# Mutating a nanobody against a Desulforamulus PA-phosphatase

The surface this nanobody covered on the Desulforamulus PA-phosphatase combined a hydrophobic helix end with neighboring loops carrying prolines and charged residues. Every structure and binding effect here was a model's best guess, and nothing was measured.

Target: MSFDYHLFVQINSLAGHVHLLDVFMLAFTRWGFLLYGLALAALWFQRTRPEQRGLRRKGVLKVCFSAAIALGLNQLIGLLYFRPRPFATHEVTLLLDRSPDPSFPSDHATGASSVNASIMRVHKGWGILLTPLSLIIIFSRVYCGTHYPLDVVGGVATGLLGSHLANKLWPYMDGTADKVIALVEGFTRRSAGV

Starting nanobody: QVQLVESGGGSVQAGGSLRLSCAASGYTFSIAGIAWFRQAPGKGDERVAVILRLTGETNYADSVKGRFTISQDNAKNTVYLQMNSLKPEDTALYYCASYGLFGRMYGLNNWGQGTQVTVSS

This is the structural model for those sequences.
């Protein structure tokens, strides 16, 4: 028996015993990213100095770019490598629907780590505040029976790598970011004028 | 969307062989891999075999290694599972599933309905 499976069992064995804990883990695994969305919306719509507003909106786009790069890395890995999910090899407590895709890396772990790391670069205080949210989302994947601990560790790795690559690639995206911001600002002015 | 239809199931005596087919239709260019799963009566799911469409690489569960072979015919968008030296414990509902390059999004991760395989002693 591998250490990865043993640690999975220790965490997954908690599932199905305390209803409130199950509901808590399900809520965060399904809806936890809503809090990141709200944080990004708050940064985008914050009414402060115009020069800071422009920097924040580019920061929000950079967070989105980070997530796209990081999740793209997972897609490339899935083209080359297939690890079966825990339910497909073991008897587990599975709180979510079955999925036929590879277990490794965990997309939730990748998304949470890439977004949080990139928010940390844009607004350190919010990044620190939201770190427990990432940890809960990541843990919930193992708790709910959808991933092994190594899958979420791998997801954090691709998430952090994607955040780093997005940061390195950002200068090539700056002009595109300007166009996106201009487009969104044009749309919101038209909607507000209604 | 990808649709998957299994065929080739049936009853066979221990030691026999069967060949299952999984025919894919719809946006098949987006499929990154196709896997065979099985569910025995009273048991959970087991991923039996997988083929990665891009490389043709295959992976098998230890329980079927050396007895089962997964292959693909990309011209027909069909994946086959050749099951040799069948044992009574191979009795299960066999179903295929696909996942895609963007398949964690709607319509690219799909489950087939399954085909029954029964192996008698």
């Amino acid at each position: 028996m591998s250490f990865d499976y043993h640690l999975f069992v220790q965490i997954n064995s908690l599932a199905g015993h305390v209803h409130l804990l199950d509901v808590f883990m399900l809520a965060f695994t399904r809806w936890g990213f809503l809090l990141y969305g709200l944080a990004l919306a708050a940064l985008w719509f914050q009414r402060t100095r115009p020069e800071q507003r422009g920097l924040r909106r580019k920061g929000v786009l950079k967070v989105c770019f980070s997530a796209a790069i990081a999740l793209g890395l997972n897609q490339l890995i899935g083209l080359l490598y297939f690890r079966p999910r825990p339910f497909a090899t073991h008897e587990v407590t599975l709180l979510l629907d079955r999925s036929p895709d590879p277990s490794f890396p965990s997309d939730h772990a990748t998304g949470a780590s890439s977004v949080n790391a990139s928010i940390m670069r844009v607004h350190k205080g919010w990044g620190i505040l939201l770190t427990p949210l990432s940890l809960i989302i990541i843990f919930s994947r193992v708790y709910c029976g959808t991933h092994y601990p190594l899958d979420v560790v791998g997801g954090v790795a691709t998430g952090l790598l994607g955040s780093h690559l997005a940061n390195k690639l950002w200068p090539y995206m700056d002009g595109t970011a300007d166009k996106v911001i201009a487009l969104v600002e044009g749309f919101t002015r038209r909607s507000a004028g209604v | 969307q990808v649709q998957l239809v299994e065929s080739g199931g049936g009853s066979v005596q221990a030691g026999g062989s069967l060949r299952l087919s999984c025919a894919a239709s719809g946006y098949t260019f987006s499929i990154a891999g196709i896997a065979w799963f099985r569910q025995a009566p009273g048991k959970g799911d087991e991923r039996v075999a997988v083929i990665l469409r891009l490389t043709g690489e295959t992976n098998y569960a230890d329980s079927v290694k050396g007895r089962f072979t997964i292959s693909q015919d990309n011209a027909k968008n069909t994946v086959y599972l050749q099951m040799n030296s069948l044992k009574p414990e191979d009795t299960a509902l066999y179903y295929c599933a696909s996942y895609g390059l963007f398949g964690r999004m709607y319509g690219l991760n799909n489950w087939g309905q399954g085909t029954q395989v029964t192996v008698s002693s």

Numbering is sequential along each chain, with no antibody scheme. All mutations were in the binder, and each round was built on and compared with the running best.

## Round 1: R104→E

Predicted binding improved after R104→E in CDR3. Arginine had formed salt bridges with the target's D101 and D107. Glutamate paired with the target's R85 and R141 instead and made a backbone hydrogen bond to D101, apparently outweighing repulsion from that aspartate. This became the running best.

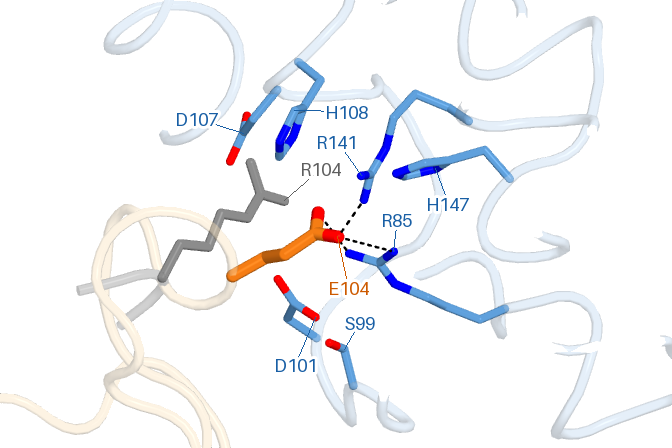
R104→E near target R85, D101, D107 and R141, with the old side chain gray, the new one orange and target residues blue. Only one of the repeated predictions is pictured each time, with dashes for its possible hydrogen bonds; the discussion ignores those that don't recur across predictions.

## Round 2: A97→G

With A97→G in CDR3, the binder was expected to bind much less tightly. Alanine had rested against the target's P100, which glycine hardly reached, and framework residues F37 and D45 lost the target's F87. That methyl group probably helped seat the binder.

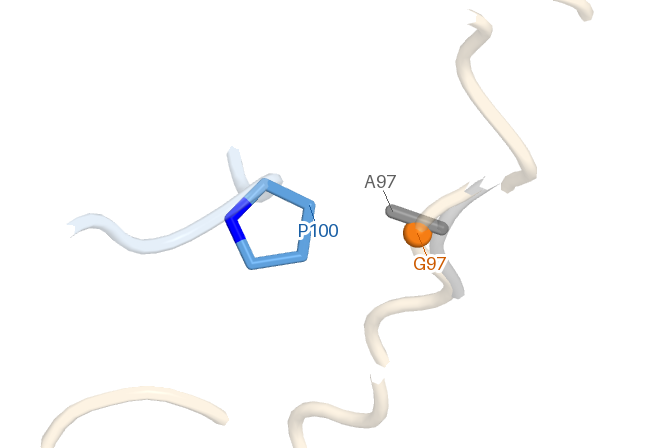
A97→G beside target P100.

## Round 3: G103→P

G103→P in CDR3 was predicted to be unfavorable. Proline pressed against the target's D101, which glycine had only grazed, but the binder's E104 lost its backbone hydrogen bond there and approached the like-charged target D107. The rigid ring may have distorted the loop.

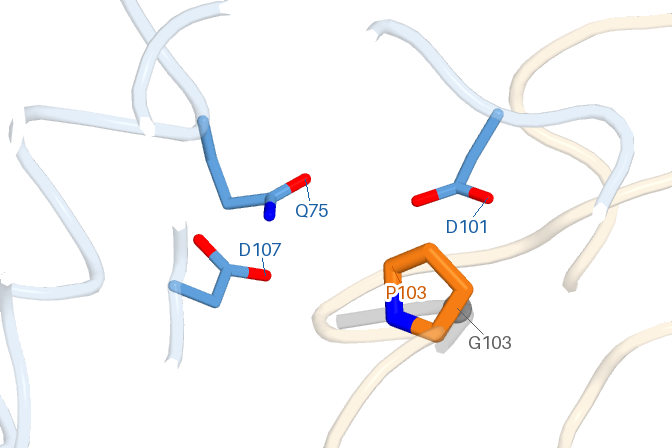
G103→P with target Q75, D101 and D107.

## Round 4: N109→H

When N109→H was applied to CDR3, predicted binding stayed flat. Histidine kept asparagine's contact with the target's P100 and added S99, while the binder's E104 gained a hydrogen bond to target H147. The running best was unchanged.

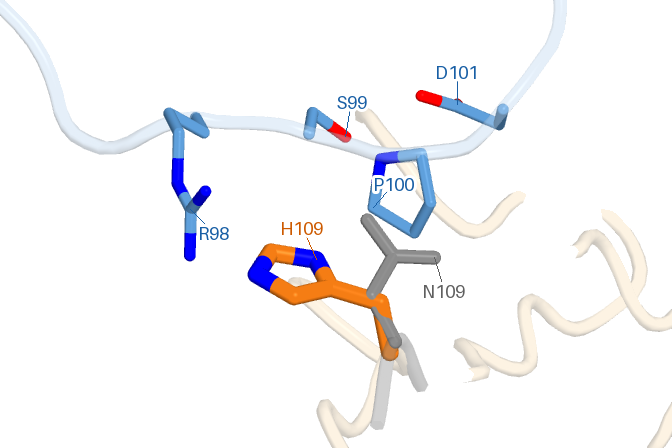
N109→H along target R98 to D101.

## Round 5: F102→D and E104→L

With F102→D and E104→L in CDR3, modelled binding weakened sharply. Phenylalanine had covered the target's L71 and Q75, with a backbone hydrogen bond to Q75, whereas aspartate only brushed Q75. Leucine gave up both of glutamate's salt bridges. Either loss could have driven the drop.

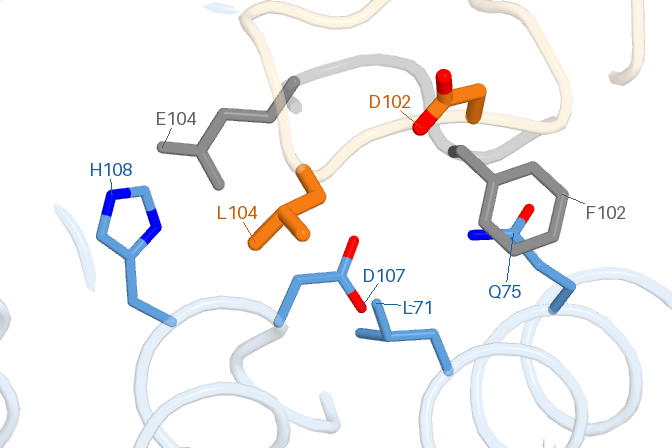
F102→D and E104→L near target L71, Q75, D107 and H108, with the old binder laid onto the new pose.

## Round 6: Y99→Q

Predicted binding deteriorated after Y99→Q in CDR3. Tyrosine had spanned the target's F82, P100, D101 and P102, but glutamine kept only D101, and the binder shifted position. A flexible polar chain seemed a poor substitute for a flat ring among prolines and a phenylalanine.

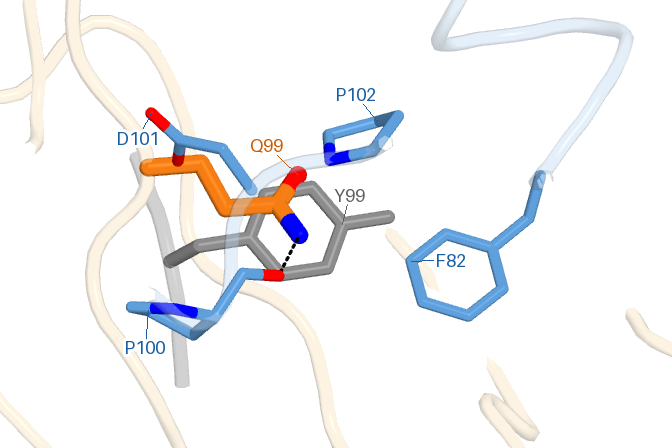
Y99→Q with target F82 and P100 to P102.

## Round 7: L54→K

With L54→K in CDR2, much looser binding was expected. Leucine had leaned on the target's L79, while lysine found no stable partner, and the framework again let go of target F87. A charge was probably ill suited to this greasy helix surface.

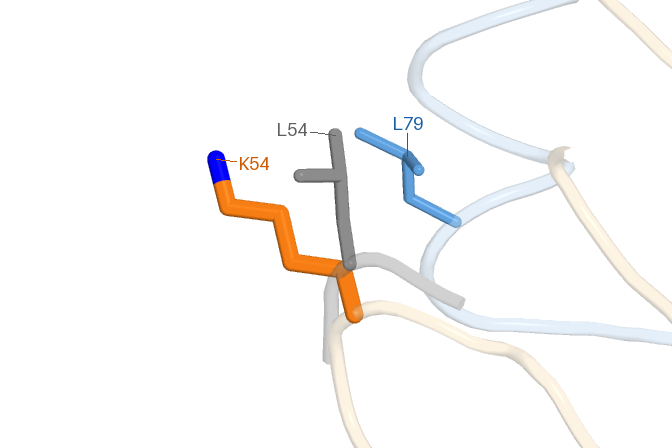
L54→K beside target L79.

## Round 8: V50→W and Y99→L

Together, V50→W in CDR2 and Y99→L were predicted to be strongly unfavorable. Tryptophan met the target's L79 rather than valine's partner F82, and leucine retained just a glancing contact with target P100. Framework R47 also lost its backbone hydrogen bond to target A88. Both positions had left F82, so neither could be blamed alone.

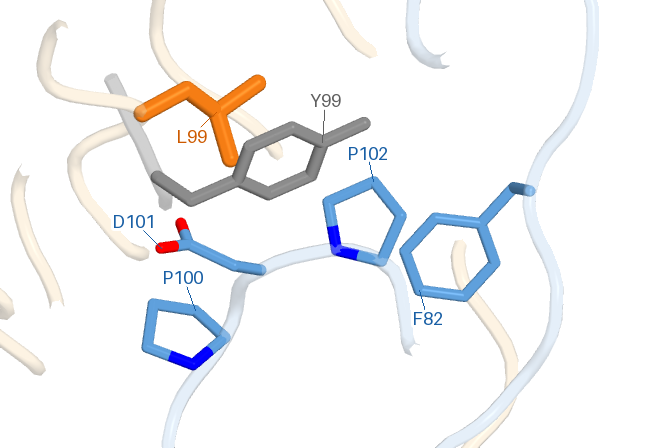
Y99→L with target F82 and P100 to P102.

## Round 9: F102→N

When F102→N was applied, computed binding fell steeply. Asparagine hydrogen-bonded to the target's Q75 and D107 but lost phenylalanine's contact with L71, and the framework slipped off target F87. The polar bonds apparently could not replace hydrophobic packing against the helix.

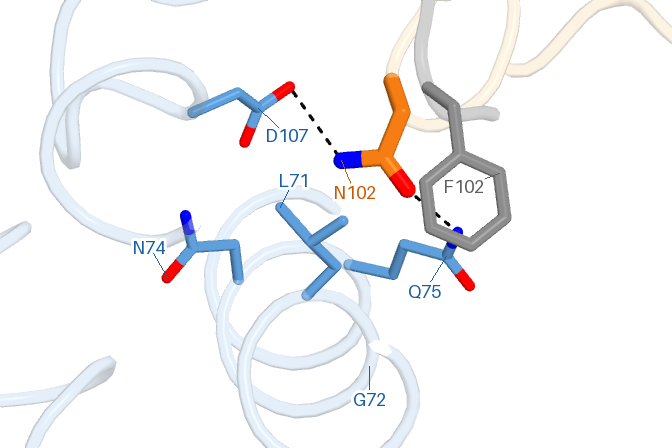
F102→N near target L71, Q75 and D107.

## Round 10: Y99→W and N109→H

With Y99→W and N109→H, predicted binding improved. Tryptophan covered the same target residues as tyrosine, plausibly more fully. Histidine added contact with the target's S99 and a hydrogen bond to the R98 backbone. Since N109→H alone had been neutral, tryptophan probably mattered, whether by itself or through the pairing. Both entered the running best.

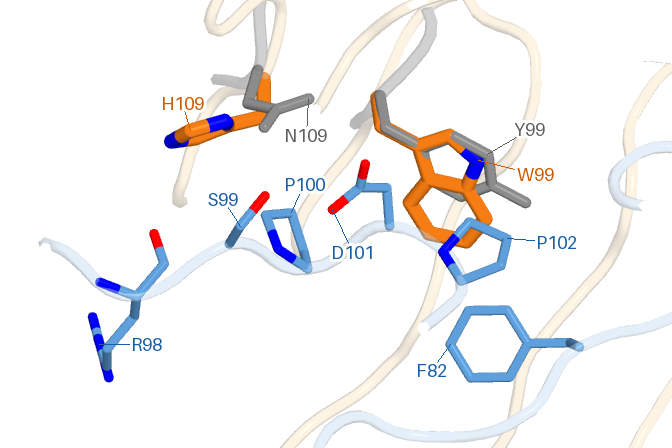
Y99→W and N109→H with target F82 and R98 to P102.

## Round 11: M105→F

Predicted binding remained comparable after M105→F in CDR3. Phenylalanine kept methionine's contacts with the target's D107 and H108 and also reached F33 and L71. The extra hydrophobic contact brought no clear benefit, so methionine stayed.

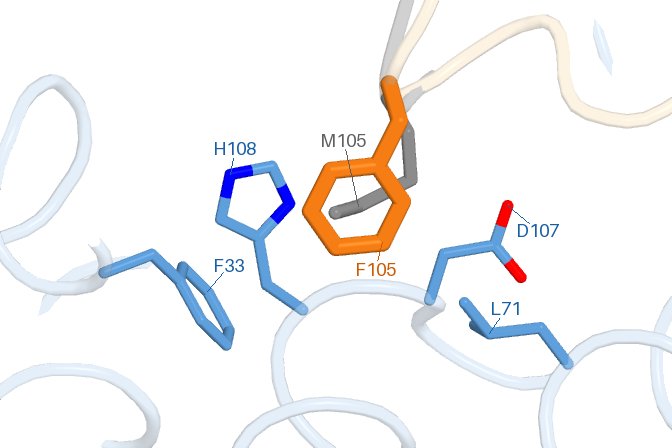
M105→F among target F33, L71, D107 and H108.

## Round 12: L52→F

With L52→F in CDR2, the binder was expected to bind less tightly. Leucine had sat against the target's L79 and L80. Phenylalanine kept L79 but traded L80 for G78 and F82, suggesting that the ring fitted the helix end less well.

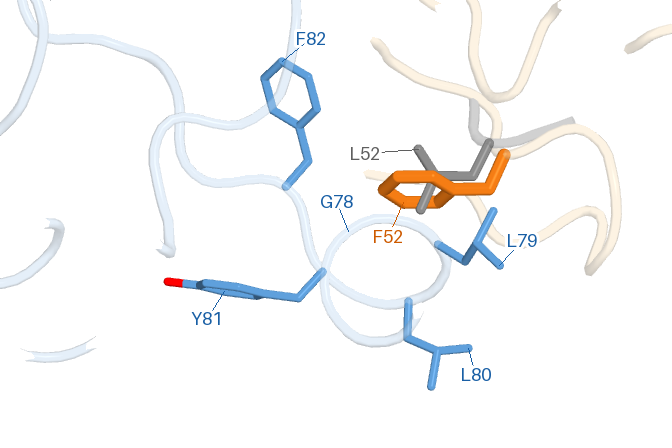
L52→F along target G78 to F82.

## Round 13: N59→D

N59→D in CDR2 came out neutral for predicted binding. Both side chains merely skimmed the target's F82, so the new charge probably had little to act on. It was not kept.

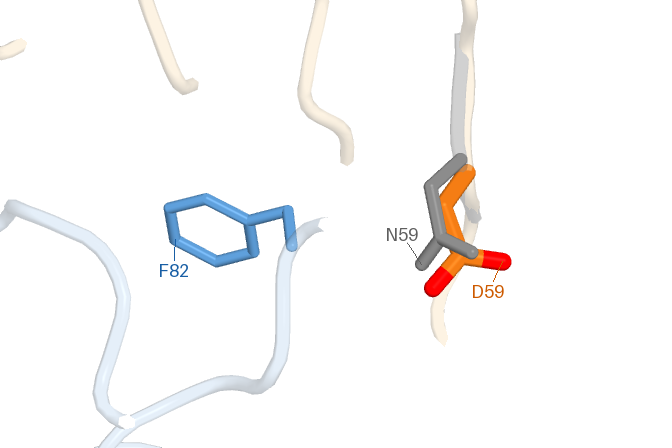
N59→D near target F82.

## Round 14: G103→S

When G103→S was applied, modelled binding went up. Serine made firmer contact than glycine with the target's D101, and framework Y95 gained packing against target R98. Proline had also reached D101, but serine may have filled the space without straining the backbone. It joined the running best.

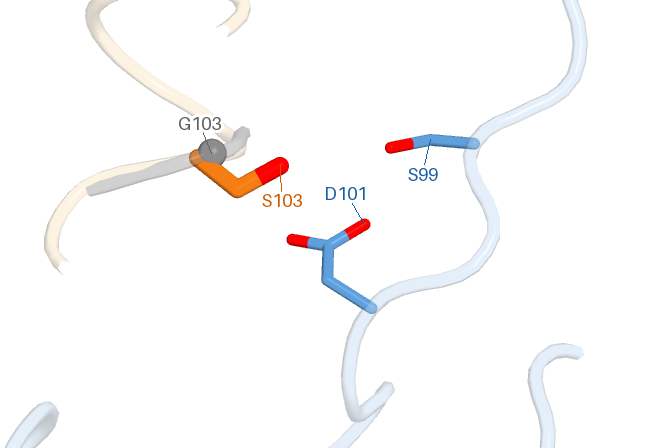
G103→S with target S99 and D101.

## Round 15: F102→S and E104→G

With F102→S and E104→G, computed binding weakened. Serine kept the backbone hydrogen bond to the target's Q75 but lost the packing on L71 and Q75. Glycine kept backbone bonds to target D101 and D107 but lost the salt bridges and the contacts with H108 and H147. Backbone bonds seemed insufficient, though the two effects could not be separated.

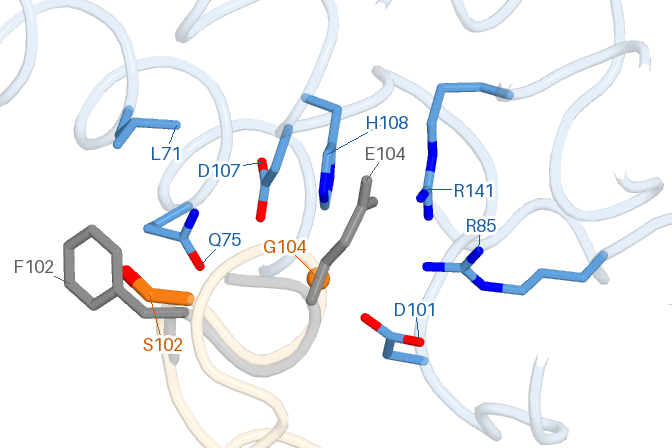
F102→S and E104→G near target L71, Q75, R85, D107 and R141.

## Round 16: V50→L

Predicted binding deteriorated after V50→L. Leucine still touched the target's F82, but binder R47 lost target F82 and P84, and binder L52 lost L80. The longer side chain may have crowded its neighbors out of place.

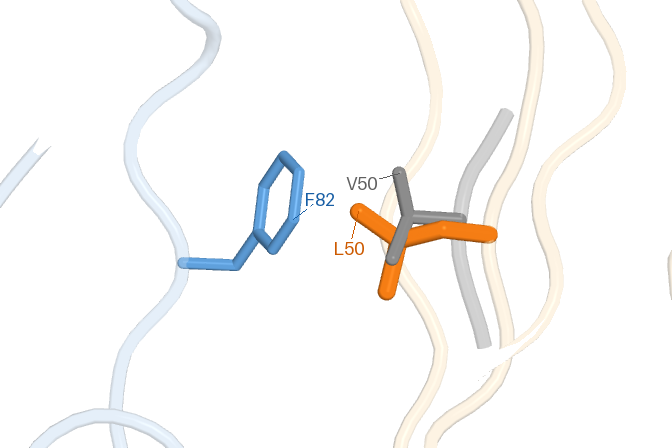
V50→L beside target F82.

## What this target wants from a binder

The best design carried R104→E, Y99→W, N109→H and G103→S. It was predicted to bind far better than the starting nanobody, with a confidently modelled interface.

Final nanobody: QVQLVESGGGSVQAGGSLRLSCAASGYTFSIAGIAWFRQAPGKGDERVAVILRLTGETNYADSVKGRFTISQDNAKNTVYLQMNSLKPEDTALYYCASWGLFSEMYGLHNWGQGTQVTVSS

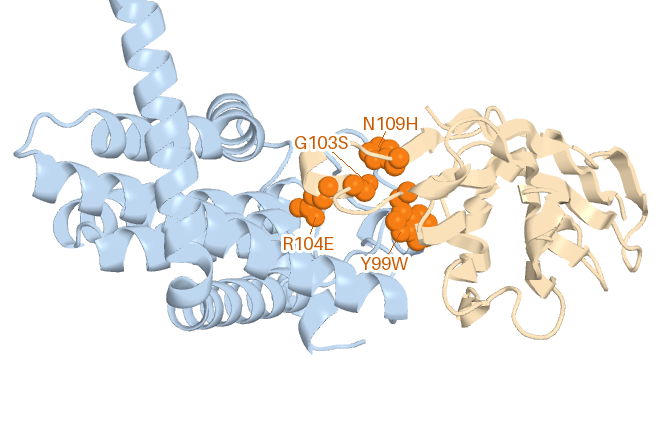
The final complex, with the target pale blue, the binder pale orange and the changed side chains as orange spheres.

In CDR3, the predictions favored glutamate at 104 facing the target's R85 and R141, a large aromatic at 99 across target F82 and P100 to P102, and phenylalanine at 102 against target L71 and Q75. Alanine suited 97 and serine suited 103, while 105 and 109 tolerated alternatives.

In CDR2, they favored valine at 50 and leucines at 52 and 54 along the target's L79 to F82. The framework mattered too: binder D45 paired with target R98, R47 bonded to the A88 backbone, and F37 and D45 lost target F87 in every large predicted drop.

The predictions argued against small or polar replacements at 99 and 102, glycine at 97, proline at 103, lysine at 54, and extra bulk at 50 or 52.